Target, an LppA family lipoprotein from Nocardia (possibly a single domain): MDSEYQKTNSTDTAQANKDLASRPSLEESATDLKQAVEQLAAYASSLVPGMTWQPDTASSPYACDAPYDQTNGRQIHIPAYTTQGGDSAHGGGIPDDVWPQVRDKARELAAGLGATENDPFPFNEKVGDRQARFYGPNGTVLWLATRAISGDTGCRLPAADKPSVSTVVPTTEQPK

Starting design, a 77-residue minibinder: SLEEFLELLKDLSESDALIIIYSYFYKAKKAIKELKRKGRPELILEVYIRILKFFKENGFSDESYIQVLRFLKRLLR

A model of the two together, with the target as the first chain:
């Protein structure tokens, strides 16, 4: 019985680091994604009387999967925001007649984060059981369902590990 | 616990439950990998079995639980 896991090789890791360097920092990405999730929840509440959303405890950064597994990249999952309000006839949540407006808002917010792709045929789509998942090449995910909103930054470099902006720092700094 | 977590999901639709389940396991990725490193794969198998039982009990589609299995397998790599 062998381990299926293989570390990303140094050539692919070098490319992975270049990809991550071109992305916003982990902290910036997590902030922007959380704002998108909160804006989406607030938008849904604005359309549905009495609807409120309950956030979950923020997650800690996780290690990235291949090809970023040998980089300093990390990812942050935005835990599911959930609601109990809304369409009481179908167990709560975003009513079907409002769903297209909220889905289109999610598409707009996700596109602003580079997540412009979506699943064309979500499984199990029926009254009171809808979903839309938006994703992109930078790893961003925004995921909307009738009663839940979630997201993931995808792999990013923590700000401390991003290449520094060019500076004219004198060599008088004490070397380590 | 897993049982307390699944109890919160009992009355949710398949789509809502999937989002929340992915979120739960993605947050737990480090802890699950630690169980494998410590030689406790039976605890991970119990998680797989309980999730499959939950899906069957709630009439979730076969496609959904196959995708969760694939997700958990990748998570444990």
């Amino acid at each position: 019985m062998d381990s299926e896991y293989q570390k990303t090789n140094s050539t692919d890791t070098a490319q992975a680091n270049k990809d991550l360097a071109s992305r916003p920092s982990l902290e910036e990405s997590a902030t922007d994604l959380k704002q998108a999730v909160e804006q989406l929840a607030a938008y849904a509440s604005s359309l549905v009387p009495g609807m409120t959303w309950q956030p979950d405890t923020a997650s800690s950064p996780y290690a990235c999967d291949a090809p970023y597994d040998q980089t300093n990249g990390r990812q942050i999952h935005i835990p599911a925001y959930t609601t109990q309000g809304g369409d009481s006839a179908h167990g709560g949540g975003i009513p079907d007649d409002v769903w297209p407006q909220v889905r289109d808002k999610a598409r707009e917010l996700a596109a602003g984060l580079g997540a412009t792709e979506n699943d064309p045929f979500p499984f199990n789509e029926k009254v009171g059981d809808r979903q839309a998942r938006f994703y992109g090449p930078n790893g961003t995910v925004l995921w909307l369902a009738t009663r839940a909103i979630s997201g993931d930054t995808g792999c990013r470099l923590p700000a401390a590990d991003k290449p520094s902006v060019s500076t004219v720092v004198p060599t008088t700094e004490q070397p380590k | 616990s897993l049982e307390e977590f699944l109890e919160l999901l009992k009355d949710l639709s398949e789509s809502d439950a999937l989002i929340i389940i992915y979120s739960y396991f993605y947050k737990a990725k480090k802890a699950i990998k630690e169980l494998k490193r410590k030689g406790r794969p039976e605890l991970i198998l119990e998680v797989y079995i309980r999730i499959l039982k939950f899906f069957k009990e709630n009439g979730f589609s076969d496609e959904s639980y196959i995708q969760v299995l694939r997700f958990l397998k990748r998570l444990l790599r």

The site consists mainly of target strands and loops, and the binder lays its second helix across them. The start of that helix meets target Asp129, Gln131 and Arg147, the middle covers target Trp143, Ala145 and Ala148, and later turns reach target His77, Tyr62 and Asp56. All structures and binding effects described here come from computation, not from experiment. Residues belong to the binder unless marked as the target's.

## Mutant 1: positions 14 and 73

Glu14Gln + Lys73Arg is predicted to bind better than the starting design and becomes the current lead. Glu14 puts a negative charge near target Asp129, whereas neutral Gln14 only grazes that residue. Position 73, in helix 4, has no lasting target contact in either form. Reduced repulsion is a plausible cause, though neither substitution is tested alone.

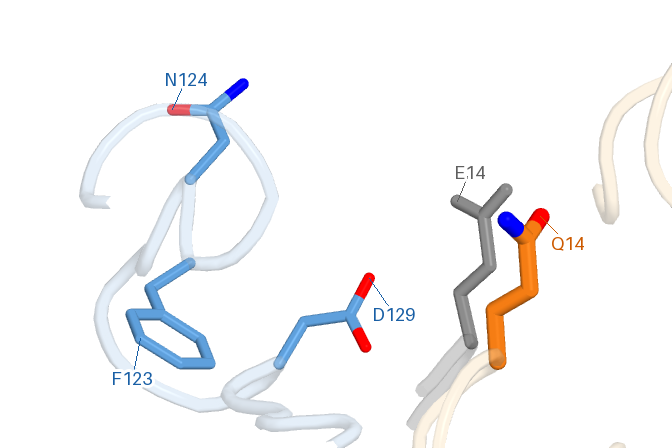
Glu14Gln near target Phe123 and Asp129, with the old side chain gray, the new one orange and target residues blue. Dashes in these pictures mark polar contacts in a single prediction; a bond that most other predictions lack is treated as absent in the text.

## Mutant 2: positions 23 and 26

Ser23Ala + Tyr26Glu is predicted to bind far worse than the current lead, with no reliable bound structure. In the lead, Ser23 hydrogen-bonds to target His77 and the target Ala80 backbone, while Tyr26 rests against target Tyr62 and His77 and bonds to target Tyr62 and Asp152. Alanine lacks the hydroxyl, and glutamate replaces a ring with a charge that target Asp152 may repel.

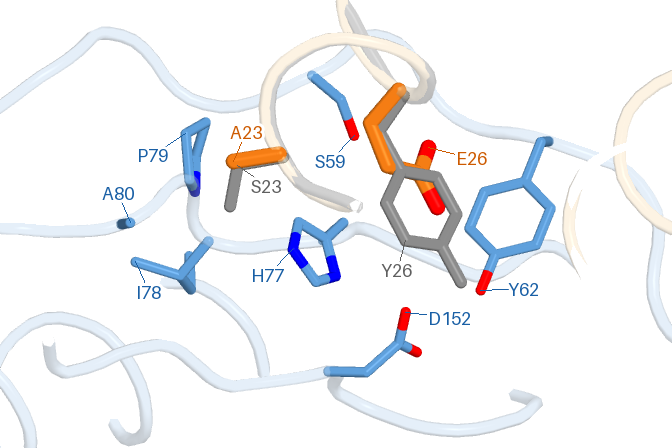
Ser23Ala + Tyr26Glu overlaid on the lead's pose, beside target Tyr62, His77, Ala80 and Asp152.

## Mutant 3: positions 14, 18 and 27

With Gln14Glu + Leu18Met + Lys27Leu, predicted binding is much worse and the binder's placement is uncertain. The mutant gives up Lys27's salt bridge to target Asp56, reshapes the side chain against target Trp143 and returns an acid near target Asp129. Any of these could contribute.

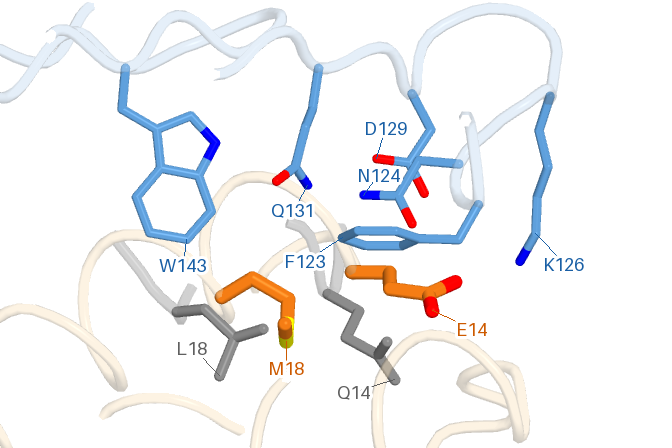
Gln14Glu + Leu18Met near target Asp129, Gln131 and Trp143.

## Mutant 4: positions 16, 20 and 30

Asp16Trp + Ile20Met + Lys30Leu is predicted to bind far worse and yields no convincing complex. Asp16 hydrogen-bonds to the backbone of target Thr146, Arg147 and Ala148, a snug polar spot that probably cannot house tryptophan. Ile20's fit against target Thr82 and Ala148 may also suffer, while Lys30 has no regular contact to lose.

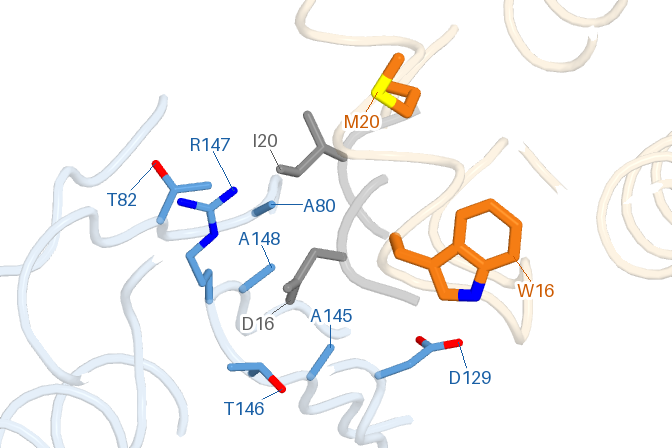
Asp16Trp + Ile20Met overlaid on the lead's pose, beside target Thr82, Thr146, Arg147 and Ala148.

## Mutant 5: positions 16 and 26

Asp16Ser + Tyr26His leaves predicted binding about the same, so the lead stands. Of Asp16's backbone bonds, Ser16 keeps the one to target Arg147. His26 stays against target Tyr62 and His77 without tyrosine's hydrogen bonds. Ser15 also loses its bond to target Gln131, and Leu18 its contact with target Trp143. The contacts do not explain why these losses cost so little.

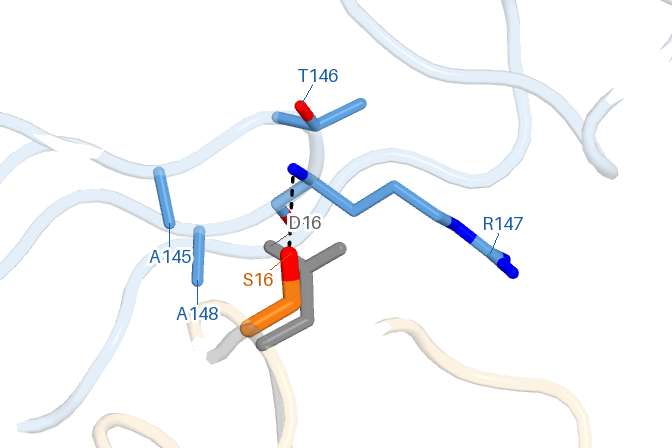
Asp16Ser beside target Thr146, Arg147 and Ala148.

## Mutant 6: positions 12 and 26

Leu12Phe + Tyr26His is predicted to bind better, and both substitutions carry forward. In the loop before helix 2, Phe12 takes over leucine's contact with target Arg147, and its ring may suit arginine's flat, charged end. His26 still lies against target Tyr62 and His77, trading hydrogen bonds with target Tyr62 and Asp152 for one with target His77.

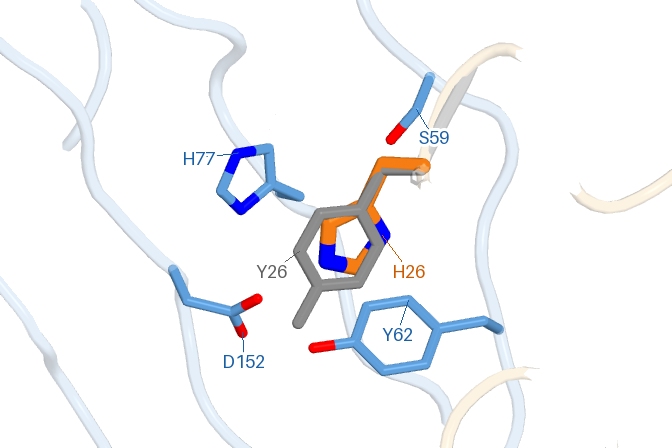
Tyr26His among target Tyr62, His77 and Asp152.

## Mutant 7: positions 14, 16 and 19

Better binding is predicted for Gln14Glu + Asp16Ser + Ile19Val, which becomes the current lead. The acid returns near target Asp129, and Ser16 bonds only to the target Arg147 backbone. Val19 keeps target Trp143 and Ala148 but no longer reaches target Leu144 and Ala145, while Ile20 gains contact with target Ala148. Smaller side chains may let the helix settle, but the contacts offer no clear explanation.

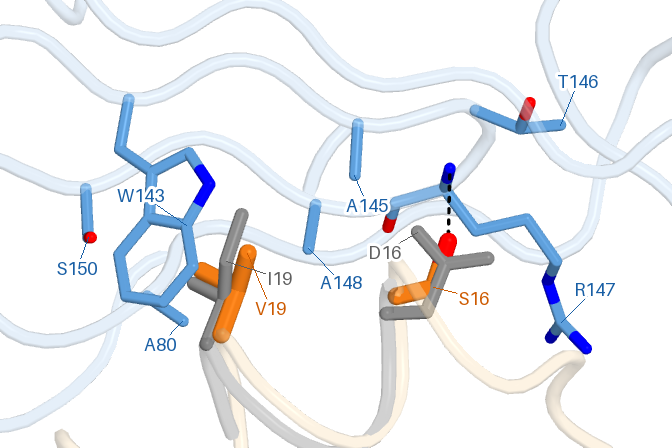
Asp16Ser + Ile19Val facing target Trp143, Arg147 and Ala148.

## Mutant 8: positions 15, 16 and 67

Ser15Tyr + Ser16Lys + Gln67Phe is predicted to bind much worse, with no dependable placement. Tyrosine is probably too large to reproduce Ser15's hydrogen bonds to target Asp129 and Gln131, and Lys16 would bring positive charge beside target Arg147. Gln67, in helix 4, only brushes target Phe123 in the lead.

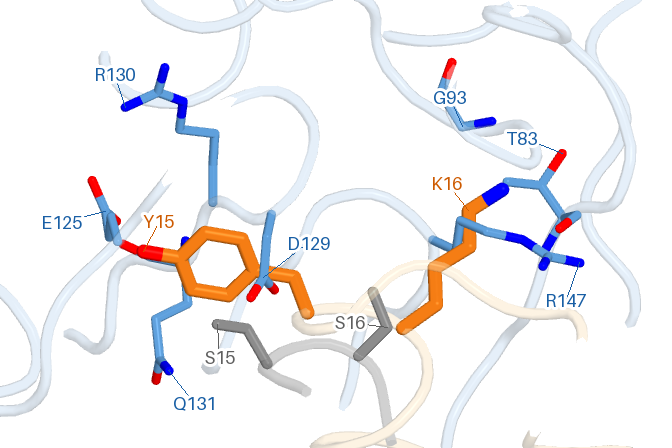
Ser15Tyr + Ser16Lys overlaid on the lead's pose, beside target Asp129, Gln131 and Arg147.

## Mutant 9: positions 14, 15 and 18

For Glu14Pro + Ser15Ala + Leu18Ala, predicted binding is far worse and no trustworthy complex emerges. Ala15 cannot make serine's side-chain bonds to target Asp129 and Gln131, and Ala18 offers less surface than leucine to target Phe123 and Trp143. Proline may also constrain the start of helix 2.

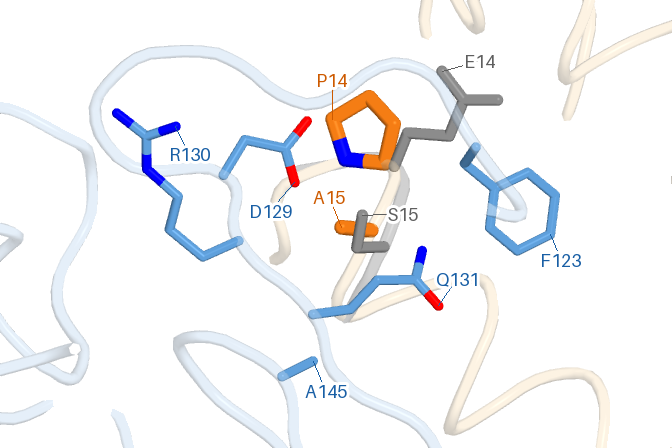
Glu14Pro + Ser15Ala near target Phe123, Asp129 and Gln131.

## Mutant 10: positions 11, 14 and 20

Asp11Glu + Glu14Pro + Ile20Thr is predicted to bind far worse, leaving the bound arrangement unresolved. Asp11, in helix 1, bonds to target Arg147 through its own backbone, as glutamate also could. Likelier causes are proline's rigidity or the smaller, more polar threonine where Ile20 meets target Thr82 and Ala148.

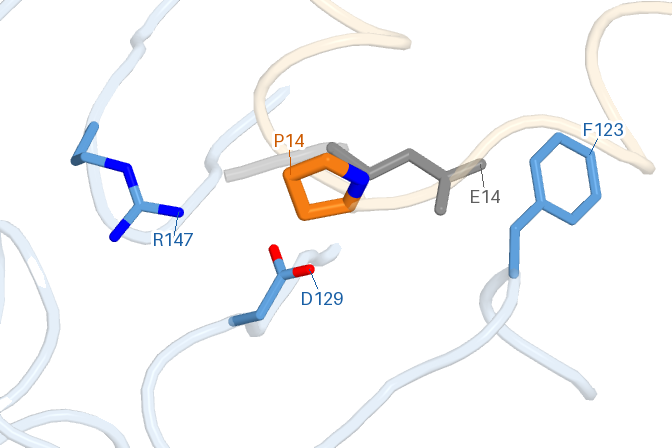
Glu14Pro near target Phe123, Asp129 and Arg147.

## Mutant 11: positions 29, 32 and 43

Lys29Arg + Ile32Leu + Leu43Glu is predicted to bind better and takes over as the current lead. Arg29 leans on target Tyr62 as lysine does, while positions 32 (helix 2) and 43 (helix 3) remain outside the interface. Lys27 gains a hydrogen bond to target Thr57, so the benefit may be indirect, and no single substitution can be credited.

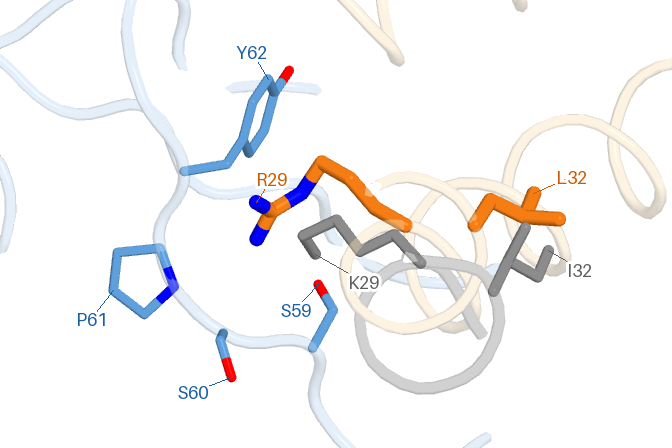
Lys29Arg + Ile32Leu with target Ser60, Pro61 and Tyr62.

## Mutant 12: positions 12 and 18

Worse binding is predicted for Phe12Val + Leu18Gln, and it is not kept. Phe12 lies against target Thr82 and Arg147, whereas Val12 scarcely reaches the arginine. Gln18 still meets target Trp143, but a polar amide probably suits that ring less than leucine does. A new bond from Ser16 to the target Thr146 backbone appears not to compensate.

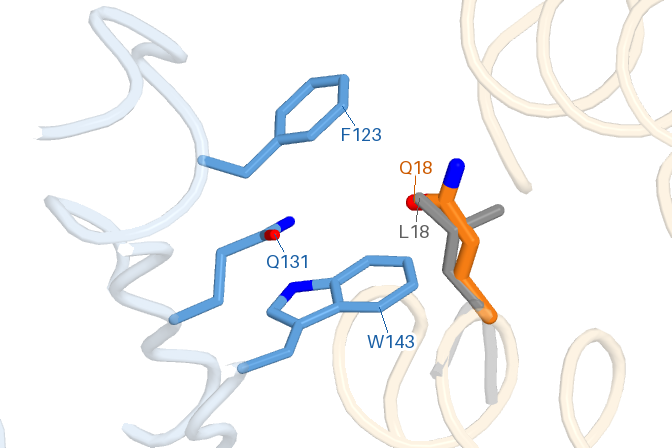
Leu18Gln beside target Phe123, Gln131 and Trp143.

## Mutant 13: positions 15 and 58

Ser15Asn + Asn58Glu is predicted to bind about as well as the current lead, which stays. Asn15 keeps the bonds to target Asp129 and adds one to that residue's backbone, but loses the bond to target Gln131, perhaps an even trade. Position 58, in helix 3, has no persistent target contact either way.

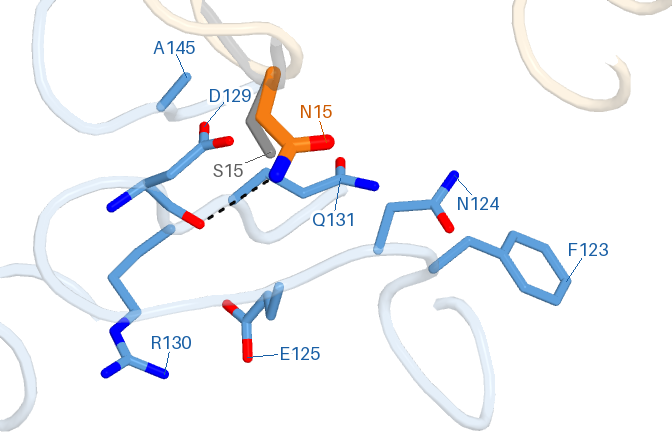
Ser15Asn beside target Asp129, Arg130 and Gln131.

## Mutant 14: positions 15, 62 and 63

With Ser15Asn + Asp62Glu + Glu63Arg, the design is predicted to bind far worse and cannot be placed reliably. Asn15 is tolerated in mutant 13, which points toward the helix 4 substitutions or the combination. In the lead, Glu63 touches target Phe123 and Asp62 is off the interface, so the contacts say little about the cause.

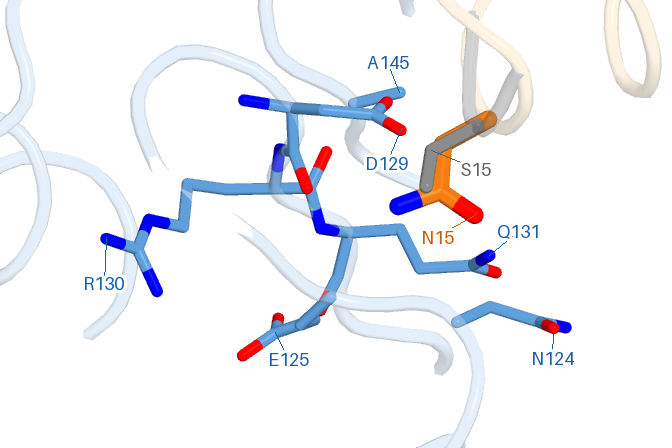
Ser15Asn overlaid on the lead's pose, beside target Asp129 and Gln131.

## Mutant 15: positions 11 and 63

Predicted binding is essentially unchanged by Asp11Gln + Glu63Arg, and neither substitution is kept. Gln11 retains its backbone bond to target Arg147 and adds a side-chain bond. Arg63 meets target Phe123 as glutamate does, suggesting that this contact accepts either charge.

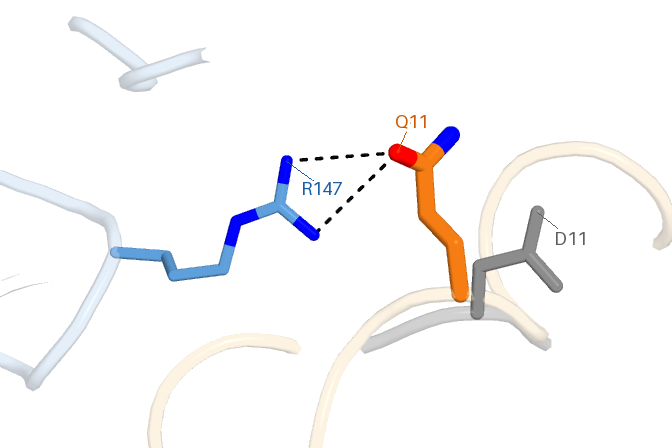
Asp11Gln next to target Arg147.

## Mutant 16: positions 11, 15 and 63

Asp11Gln + Ser15Asn + Glu63Arg is predicted to bind on a par with the current lead and does not replace it. Gln11 bonds to target Gln84 and Arg147, Asn15 repeats its trade from mutant 13, and Arg63 stays against target Phe123. The Glu14 backbone gains a bond to target Asp129. Since Asn15 and Arg63 coexist here, Asp62Glu may be the liability in mutant 14, unless Gln11 is compensating.

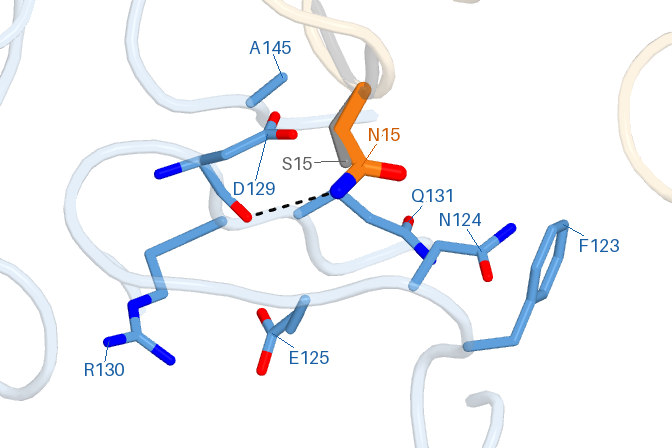
Ser15Asn with target Phe123, Asp129 and Gln131.

## Mutant 17: positions 14 and 18

Much worse binding is predicted for Glu14Leu + Leu18Asn, with no well-defined complex. Leu14 removes the like charge near target Asp129 but puts a hydrophobic group beside it. Short, polar Asn18 probably covers target Trp143 poorly, consistent with the other mutants that replace Leu18.

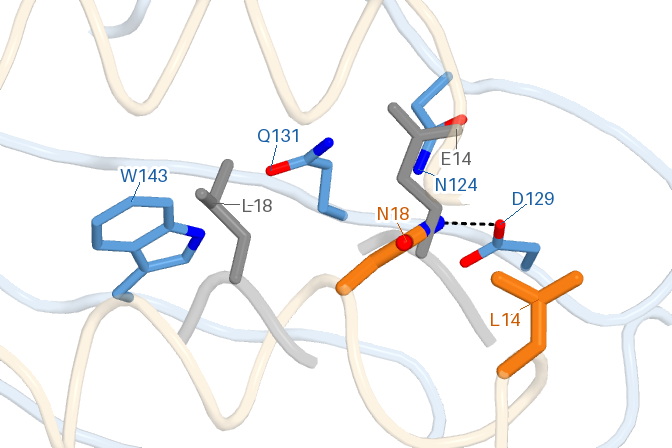
Glu14Leu + Leu18Asn near target Asp129, Gln131 and Trp143.

## Mutant 18: positions 19, 20 and 63

Val19Ile + Ile20Ala + Glu63Gln is predicted to bind far worse, and its position on the target is uncertain. Earlier leads carry Ile19 against target Trp143 and Ala148, and position 63 can accept arginine against target Phe123. Losing Ile20's bulk against target Thr82 and Ala148 is therefore a reasonable suspect, though it is not isolated.

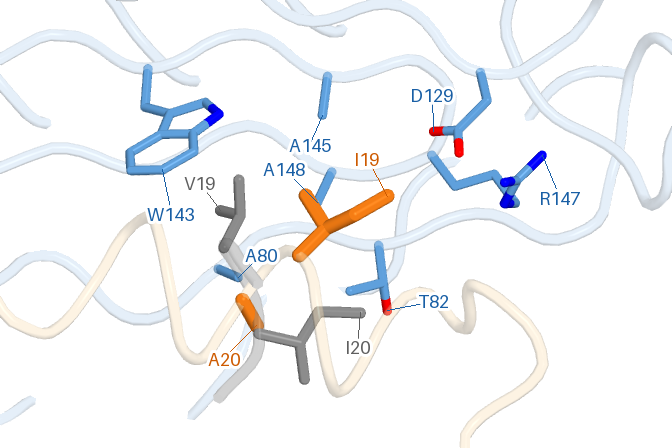
Val19Ile + Ile20Ala facing target Thr82, Trp143 and Ala148.

## The final design and its interface

Mutant 11 is the best design overall and is predicted to bind far better than the start. It carries Leu12Phe + Asp16Ser + Ile19Val + Tyr26His + Lys29Arg + Ile32Leu + Leu43Glu + Lys73Arg, with position 14 back at glutamate.

Final sequence: SLEEFLELLKDFSESSALVIIYSYFHKARKALKELKRKGRPEEILEVYIRILKFFKENGFSDESYIQVLRFLRRLLR

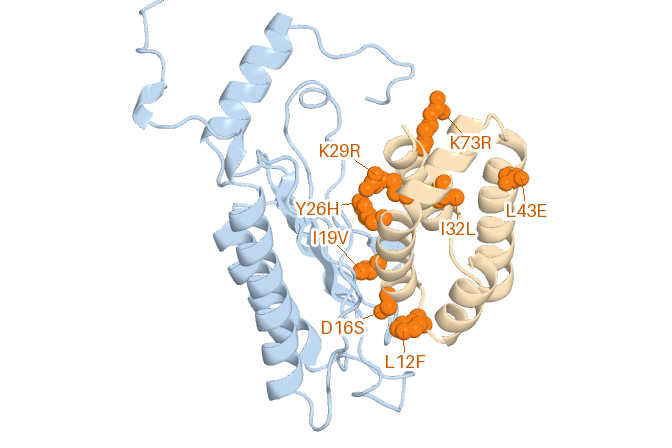
The final complex, with the target pale blue, the binder pale orange and side chains that differ from the start as orange spheres.

The predictions favor a hydrophobic middle on helix 2, with Leu18, Val19 and Tyr22 against target Trp143, and Ile20 against target Thr82 and Ala148. Before it, they favor compact hydrogen-bonding residues: Ser13 and serine or asparagine at 15 for target Asp129, and Ser16 for the target Arg147 backbone, with aromatic Phe12 against that arginine. Further along, Ser23 bonds to target His77 and Ala80, a ring at 26 meets target Tyr62 and His77, Lys27 pairs with target Asp56, and Arg29 rests on target Tyr62.

Every mutant combines substitutions, so rules for single positions remain inferences, and extra hydrogen bonds at position 11 bring no evident gain. The predictions argue against smaller or polar residues at 18 and 20, bulky ones at 15 and 16, proline at 14, an acid at 26, and removing the Ser23 hydroxyl or the Lys27 charge.